Design review of an antibody Fv against a Carnobacterium DUF2969 protein

A loop glutamate, set between an arginine and a glycine, was the most distinctive residue of the site on the target, a DUF2969 domain-containing protein from Carnobacterium. All structures and binding outcomes here were computed rather than measured.

Target sequence: MSKGNKKIQVEVKETPNNREGFVELELYVNDEKIGQLQQEEGQTVTVKTNSGTESKVRTVDEGINKLIMDYNLYQM

Starting Fv: VH: QVQLVQSGAEVKKPGASVKVSCKAFGYGTSSSYIHWVRQAPGQGLEWVGWISIGRGRTNYAQKFQGRVTMTRDTSISTAYMELSRLRSDDTAVYYCARSLWTIYRLKIWGQGTMVTVSS VL: DIQMTQSPSSVSASVGDRVTIACRASESIGISLNWYQQRPGKAPQLLIYAAALLKSGVPSRFSGSGSGTDFTLTINSLQPEDFATYYCQQYYSNSLTFGGGTKLEIK

Computed backbone of the complex, before any changes:
Amino acid sequence: MSKGNKKIQVEVKETPNNREGFVELELYVNDEKIGQLQQEEGQTVTVKTNSGTESKVRTVDEGINKLIMDYNLYQM
Amino acid sequence: QVQLVQSGAEVKKPGASVKVSCKAFGYGTSSSYIHWVRQAPGQGLEWVGWISIGRGRTNYAQKFQGRVTMTRDTSISTAYMELSRLRSDDTAVYYCARSLWTIYRLKIWGQGTMVTVSS
Amino acid sequence: DIQMTQSPSSVSASVGDRVTIACRASESIGISLNWYQQRPGKAPQLLIYAAALLKSGVPSRFSGSGSGTDFTLTINSLQPEDFATYYCQQYYSNSLTFGGGTKLEIK
Repeated sequence: MSKGNKKIQVEVKETPNNREGFVELELYVNDEKIGQLQQEEGQTVTVKTNSGTESKVRTVDEGINKLIMDYNLYQM
Repeated sequence: QVQLVQSGAEVKKPGASVKVSCKAFGYGTSSSYIHWVRQAPGQGLEWVGWISIGRGRTNYAQKFQGRVTMTRDTSISTAYMELSRLRSDDTAVYYCARSLWTIYRLKIWGQGTMVTVSS
Repeated sequence: DIQMTQSPSSVSASVGDRVTIACRASESIGISLNWYQQRPGKAPQLLIYAAALLKSGVPSRFSGSGSGTDFTLTINSLQPEDFATYYCQQYYSNSLTFGGGTKLEIK
């Protein structure tokens, strides 16, 4: 039996450290922070989960997707 | 809440230039980008370029390179797009749109400015 | 530039129908694709980003899927307010491009 169709609420929030040339975002699912990402201009995106796992991706959107996918696997 | 308000409609002759303004109301950030997107009557959307509000860096679509200039005045929270050497096929509604970070998600749009180029 | 091809160019459907709109990129763009809705006489509005993520406040009857070159937007249980033109847009390259649009007309 599959899970019900409860909507997952995803919110991306800027931190105070954002500036042109530096992106830092926190990702929230159902009001819980599940991780963050950072990017210096011209560099890969660093993705950090709450457990401290760090990885690199090419784009901010890939970083957001990775955090969501990791969150879903953690919940399984 | 951020709102973008654009300058009024313009009628121009071929060969002239037009400068459209886009004023931001609400909380602005130096990490914002203002994009310009145009739409000819009955046609689809066409990206013209962007300007970064913080550093004033620009990135123009190849089609407009050499004819478009984007500027901003941070003291009045206003971005500008100037298009020179106008021709009839530049007739379009010109939208400004804001992305809040380096991701090119155009979340907040101005109301559009009609630019008509005719003899 | 990366060319975005939408199909169909228009579709006519009834309230309650399921509608699927396709978008094809001329080269792989990963998941770097947005969907916009434009109601007549209005500015476009973002619906979906990163191919499948709904913007906050967008009804769950909208969904996006795909990666690489082939993408779809699906509207389940079409509502009268969904009468609009839909555009895909890639942001994989530094030169953003839009699809040609799909006009959705309600019968």

HC and LC mark the binder's heavy and light chains, and residues with neither label belong to the target. Numbering is sequential along each chain. The parent was always the best design so far.

1. In the mutant combining HC arginine 55 to tyrosine, HC tryptophan 101 to arginine and LC leucine 53 to methionine, the predicted hold on the target was weaker. Neither it nor the starting Fv could be placed reliably on the target, so contacts offered no explanation.

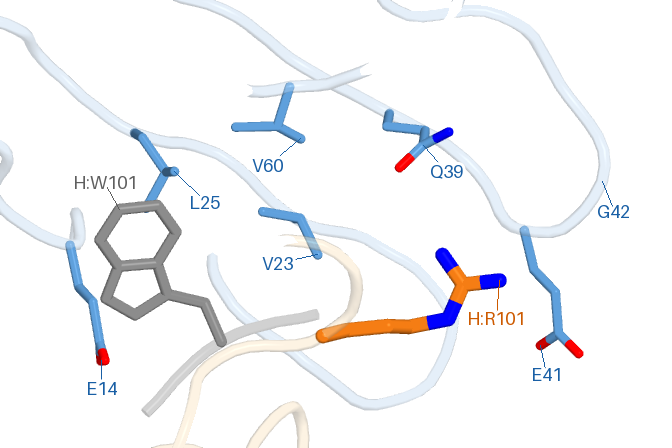
HC tryptophan 101 (gray) to arginine (orange), with target residues in blue, including Val23, Gln39 and Glu41. In every panel, a dashed line is a polar contact in that particular model; the text goes by what most predictions agree on, which may be fewer bonds.

2. With HC serine 31 to aspartate, HC glycine 56 to asparagine and HC threonine 102 to histidine, predicted binding trailed that of the parent. The binding geometry remained uncertain, and the starting Fv stayed the parent.

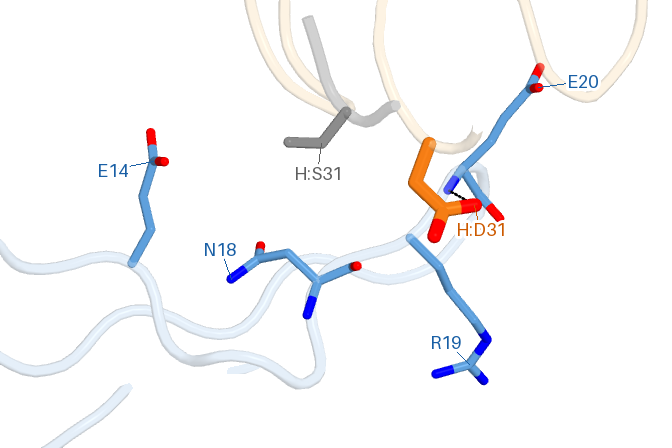
HC serine 31 to aspartate, with target Glu14, Asn18, Arg19 and Glu20.

3. Once HC arginine 55 was changed to glutamate, the modelled interaction was undermined. There was still no dependable pose, although a negative charge would plausibly suit this glutamate-rich site poorly.

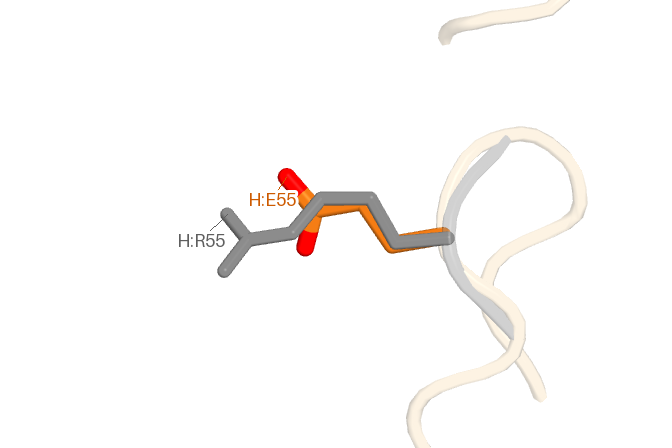
HC arginine 55 to glutamate, with the parent laid onto the mutant's pose and no target residue near enough to draw.

4. Put simply, HC glycine 28 to asparagine was predicted to make the Fv stick more tightly, and it was carried forward. The complex now had a defined pose, yet this CDR-H1 asparagine made no consistent target contact. Replacing a flexible glycine may have steadied the loop.

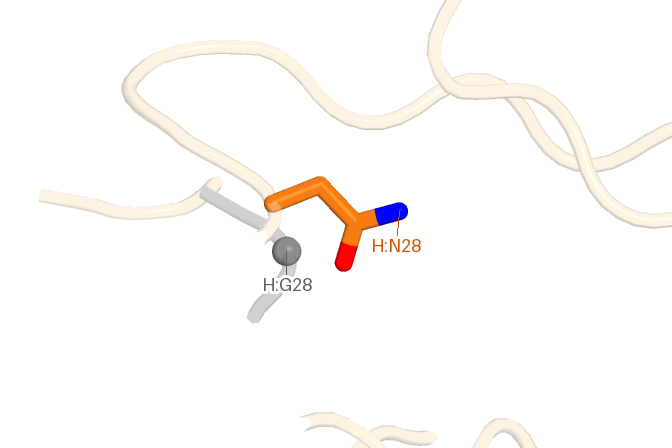
HC glycine 28 to asparagine, with no target residue near enough to draw.

5. The sequence containing HC arginine 55 to lysine, HC arginine 105 to methionine and LC serine 32 to aspartate was predicted to bind far more loosely. In the parent, HC Arg55 had hydrogen-bonded to Glu20 and formed a salt bridge with Glu41, HC Arg105 had grazed Val12 and Leu25, and LC Ser32 had hydrogen-bonded to Asp61. The mutant had no reliable pose. Lysine's shorter reach or repulsion between the aspartates could have contributed.

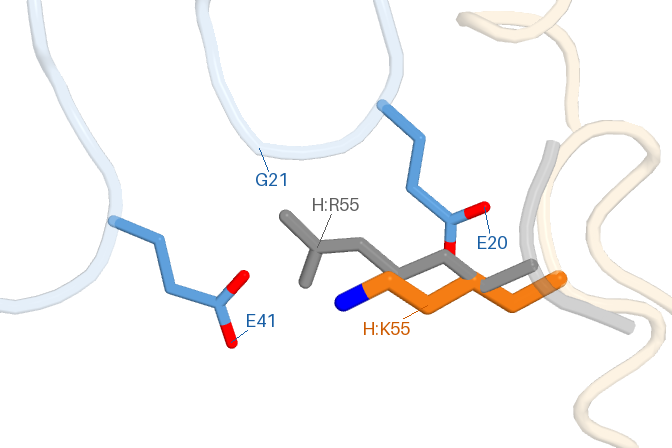
HC arginine 55 to lysine, with target Glu20, Gly21 and Glu41.

6. In the mutant with HC serine 30 to asparagine, HC tyrosine 33 to tryptophan, LC alanine 52 to glycine and LC tyrosine 91 to phenylalanine, the computed hold was far weaker. HC Tyr33 and the backbone of HC Ser30 had hydrogen-bonded to Glu20, and LC Tyr91 to Asp61, while LC Ala52 had made no lasting contact. The pose became uncertain, perhaps because tyrosine hydroxyls suited to those carboxylates were gone.

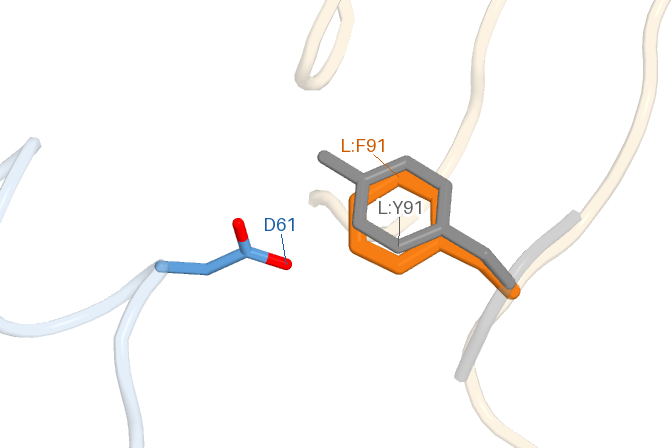
LC tyrosine 91 to phenylalanine beside target Asp61, with the mutant laid onto the parent's pose.

7. Predicted binding by the HC leucine 100 to lysine mutant fell behind that of the parent. The CDR-H3 leucine had rested against Glu14 and Asn18. Lysine formed a salt bridge with Glu14, but the pose shifted. HC Trp101 and HC Thr102 gained packing, while HC Ser31 left Asn18 and HC Tyr33 left Glu20. The new charge pair apparently did not repay the loosened grip on the target loop.

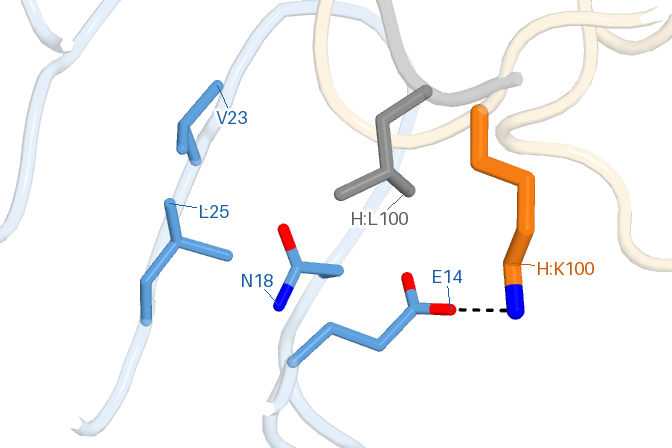
HC leucine 100 to lysine, with target Glu14, Asn18, Val23 and Leu25.

8. Once HC tryptophan 101 to tyrosine, LC tyrosine 49 to threonine and LC leucine 53 to valine were introduced, the modelled interaction was severely undermined. HC Trp101 had lain across Glu20 through Val23 and against Glu41. The framework residue LC Tyr49 had covered Val12, and LC Leu53 had met Val10 and Ile68. Every replacement was smaller, so lost packing may explain why no convincing pose remained.

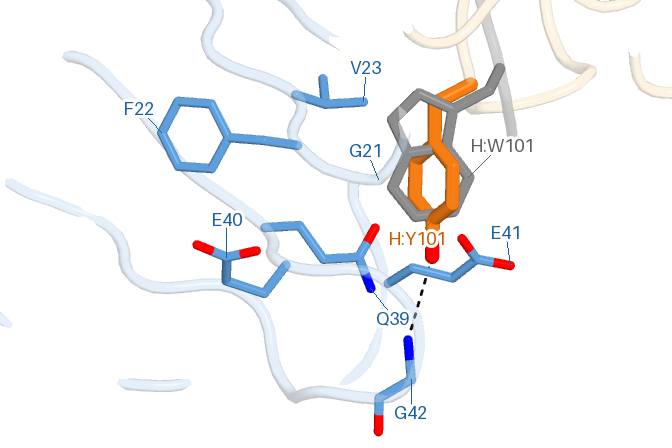
HC tryptophan 101 to tyrosine, with target residues including Gly21, Phe22, Val23 and Glu41.

9. HC arginine 105 to tryptophan made the Fv stick more tightly in the prediction, giving a new parent. Arginine had only brushed Val12 and Leu25, whereas tryptophan packed against Val12 and Ile64. A broad aromatic ring probably suited this nonpolar patch between strand and helix better than a charge did, even though LC Leu53 lost contact with Ile68.

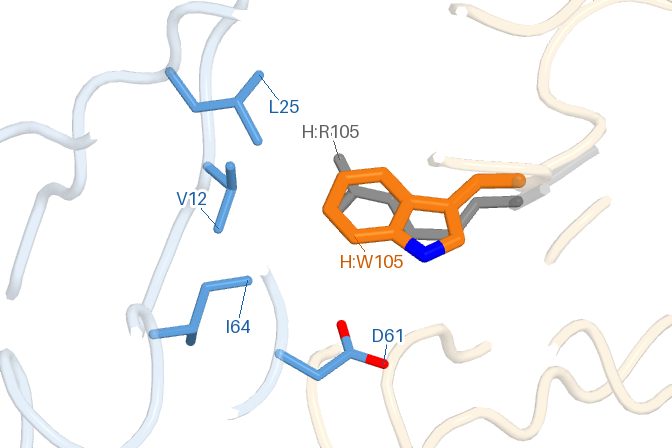
HC arginine 105 to tryptophan, with target Val12, Leu25, Asp61 and Ile64.

10. The sequence containing HC serine 31 to alanine, HC isoleucine 53 to leucine and LC serine 95 to proline was predicted to bind more tightly and became the parent. HC Ala31 lay against Asn18 and Arg19 as serine had, and the other mutated positions made no steady contact. Elsewhere, HC Asn28 gained a hydrogen bond to the Asn18 backbone and HC Arg57 settled against Glu20. The benefit seemed indirect and could not be assigned to one mutation.

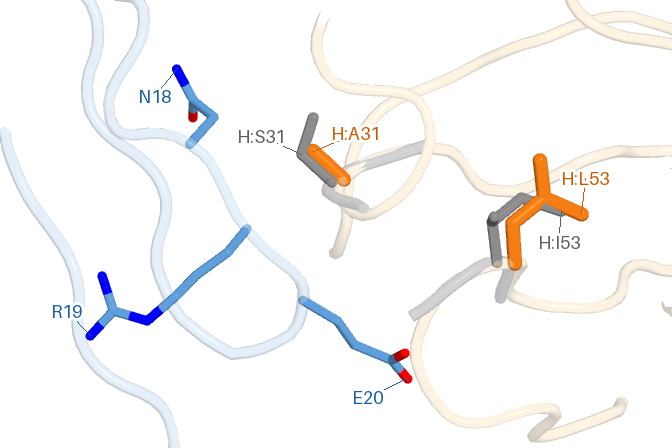
HC serine 31 to alanine and HC isoleucine 53 to leucine, with target Asn18, Arg19 and Glu20.

11. In the mutant with HC alanine 31 to tyrosine, HC lysine 107 to isoleucine, LC leucine 53 to phenylalanine and LC tyrosine 91 to valine, the predicted hold was far weaker. LC Val91 could not keep the hydrogen bond to Asp61, HC Asn28 lost its bond to Asn18, and HC Tyr33 left Glu20. HC Ile107 gave up a faint touch on Val12, and LC Phe53 traded Met1 and Val10 for the helix. The losses apparently outweighed gains that included hydrogen bonds from HC Tyr31 to Glu14 and from HC Trp105 to Asp61.

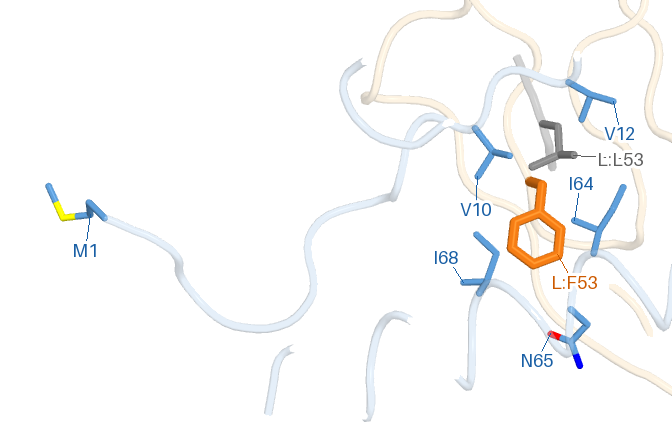
LC leucine 53 to phenylalanine, with target residues including Val10, Ile64, Asn65 and Ile68.

12. Computed binding by the HC serine 30 to aspartate mutant resembled that of the parent, which was retained. Either residue only skimmed Glu20, suggesting that this peripheral position could tolerate a charge. A new contact between LC Ser60 and Lys7 brought no evident benefit.

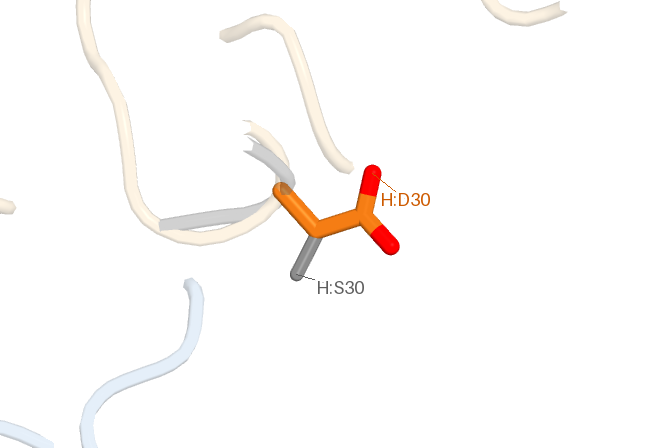
HC serine 30 to aspartate, with no target residue near enough to draw.

13. Once the reversions HC asparagine 28 to glycine, HC alanine 31 to serine and HC tryptophan 105 to arginine were made, the predicted interaction was weakened. HC Ser31 kept alanine's contacts, but the bond to the Asn18 backbone disappeared, and packing against Val12, Leu25 and Ile64 dwindled to a light touch on Val12. Other contacts came and went. The result agreed with the earlier gains without separating their contributions.

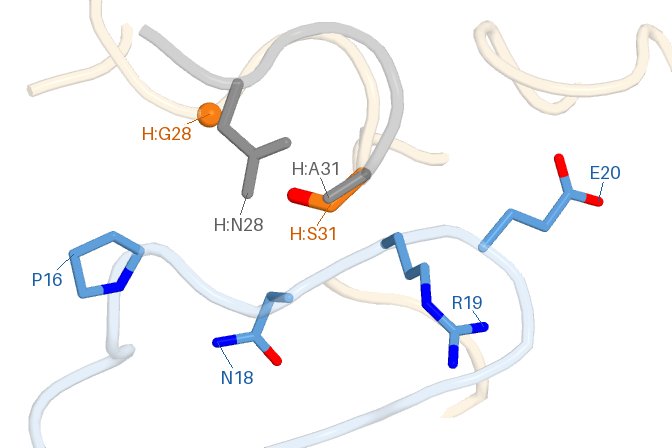
HC alanine 31 to serine and HC asparagine 28 to glycine, with target Pro16, Asn18, Arg19 and Glu20.

14. Together, HC threonine 102 to proline, HC isoleucine 103 to valine, LC glycine 30 to glutamate and LC lysine 55 to glutamine were predicted to make the Fv stick more tightly, and all were kept. Threonine had scarcely reached Val23 and Gln39, whereas proline packed against Val23 and Val60. HC Val103 preserved contact with Val60, LC Glu30 gained a salt bridge to Arg58, and LC position 55 still made no regular contact. Either the nonpolar fit or the charge pair could have helped, despite some lost contact at HC Arg57 and LC Tyr49.

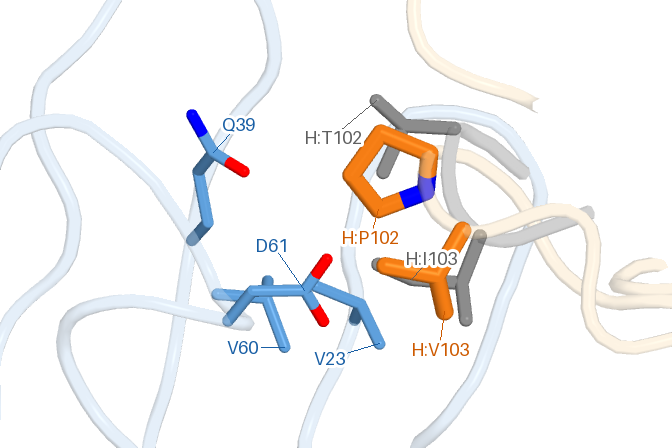
HC threonine 102 to proline and HC isoleucine 103 to valine, with target Val23, Gln39, Val60 and Asp61.

15. The sequence containing HC alanine 31 to methionine bound far more loosely in the prediction. Packing against Asn18 and Arg19 gave way to a glancing contact with Glu20. HC Asn28 also lost its bond to Asn18, and HC Tyr33 left Glu20. The mutant carrying HC Tyr31 had shown those same neighbouring losses, suggesting that bulk here pushed CDR-H1 out of position.

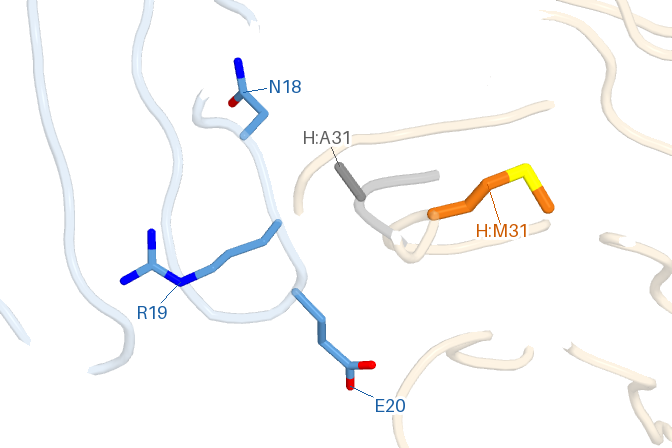
HC alanine 31 to methionine, with target Asn18, Arg19 and Glu20.

16. In the mutant with HC arginine 57 to histidine, HC arginine 98 to asparagine and LC leucine 53 to phenylalanine, the modelled hold was far weaker. HC Arg57 had formed salt bridges with Glu20 and Glu41, HC Arg98 had paired with Glu14, and LC Leu53 had rested on Val10. No trustworthy pose remained. Lost positive charge was a likely cause, although the phenylalanine could not be cleared.

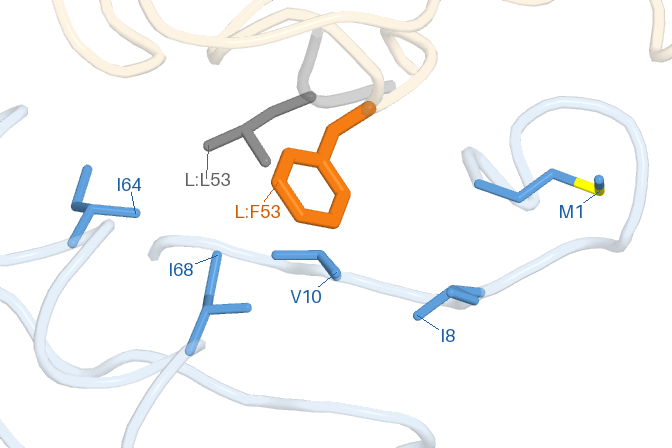
LC leucine 53 to phenylalanine, with target Met1, Ile8, Val10, Ile64 and Ile68.

17. Predicted binding by the HC tyrosine 104 to phenylalanine mutant surpassed that of the parent, and the mutation was kept. Tyrosine had made no stable contact, while phenylalanine packed against Val60, perhaps because the ring was easier to bury without its hydroxyl. HC Asn28 gained a hydrogen bond to the Pro16 backbone. Glu20 gained a bond from the HC Gly54 backbone and a salt bridge with HC Arg55, although its hydrogen bond with HC Tyr33 and its backbone's bond with HC Arg55 were lost. HC Trp101 also left Phe22.

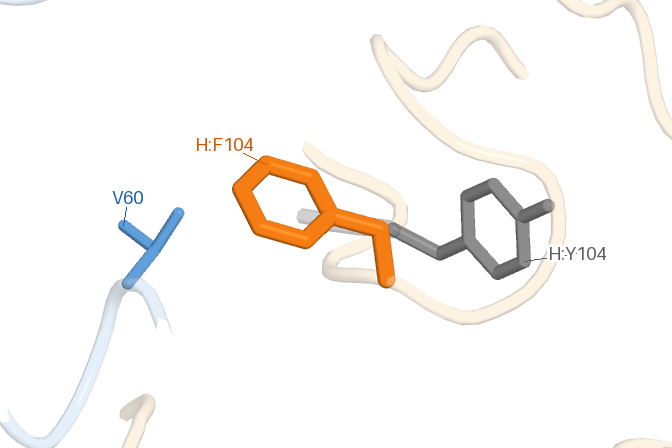
HC tyrosine 104 to phenylalanine, with target Val60.

Mutant 17 was the best design overall, with a confidently modelled interface and far better predicted binding than the starting Fv. It carried the new HC residues Asn28, Ala31, Leu53, Pro102, Val103, Phe104 and Trp105, and the new LC residues Glu30, Gln55 and Pro95.

Final Fv: VH: QVQLVQSGAEVKKPGASVKVSCKAFGYNTSASYIHWVRQAPGQGLEWVGWISLGRGRTNYAQKFQGRVTMTRDTSISTAYMELSRLRSDDTAVYYCARSLWPVFWLKIWGQGTMVTVSS VL: DIQMTQSPSSVSASVGDRVTIACRASESIEISLNWYQQRPGKAPQLLIYAAALLQSGVPSRFSGSGSGTDFTLTINSLQPEDFATYYCQQYYSNPLTFGGGTKLEIK

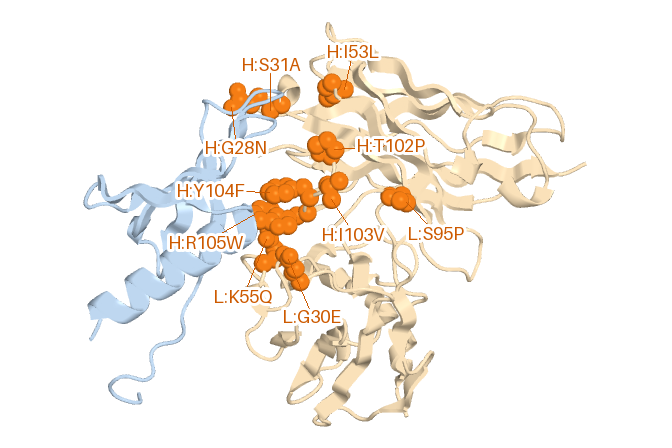
The final complex, with the target pale blue, the binder pale orange and side chains that differ from the start as orange spheres.

The predictions favored a binder that met the target's acidic residues with positive charges and hydrogen-bond donors. HC Arg55 and HC Arg57 paired with Glu20 and Glu41, HC Ser52 and HC Tyr33 also engaged Glu20, HC Arg98 paired with Glu14, and LC Tyr91 bonded to Asp61. Mutants that replaced these arginines or tyrosines all fared worse, though most carried other mutations too.

On the nonpolar surface formed by Val12, Val23, Val60 and Ile64, the predictions favored a hydrophobic, aromatic CDR-H3. Single mutations supported HC Leu100, HC Phe104 and HC Trp105. The evidence for HC Trp101 and HC Pro102, and for LC Glu30 opposite Arg58, came only from contacts and combined mutations. Along the target loop from Thr15 to Glu20, asparagine was favored at HC position 28 and a small residue at HC position 31. The clearest things to avoid were bulk at HC 31, glutamate at HC 55 and lysine at HC 100, where even a new salt bridge came with weaker predicted binding.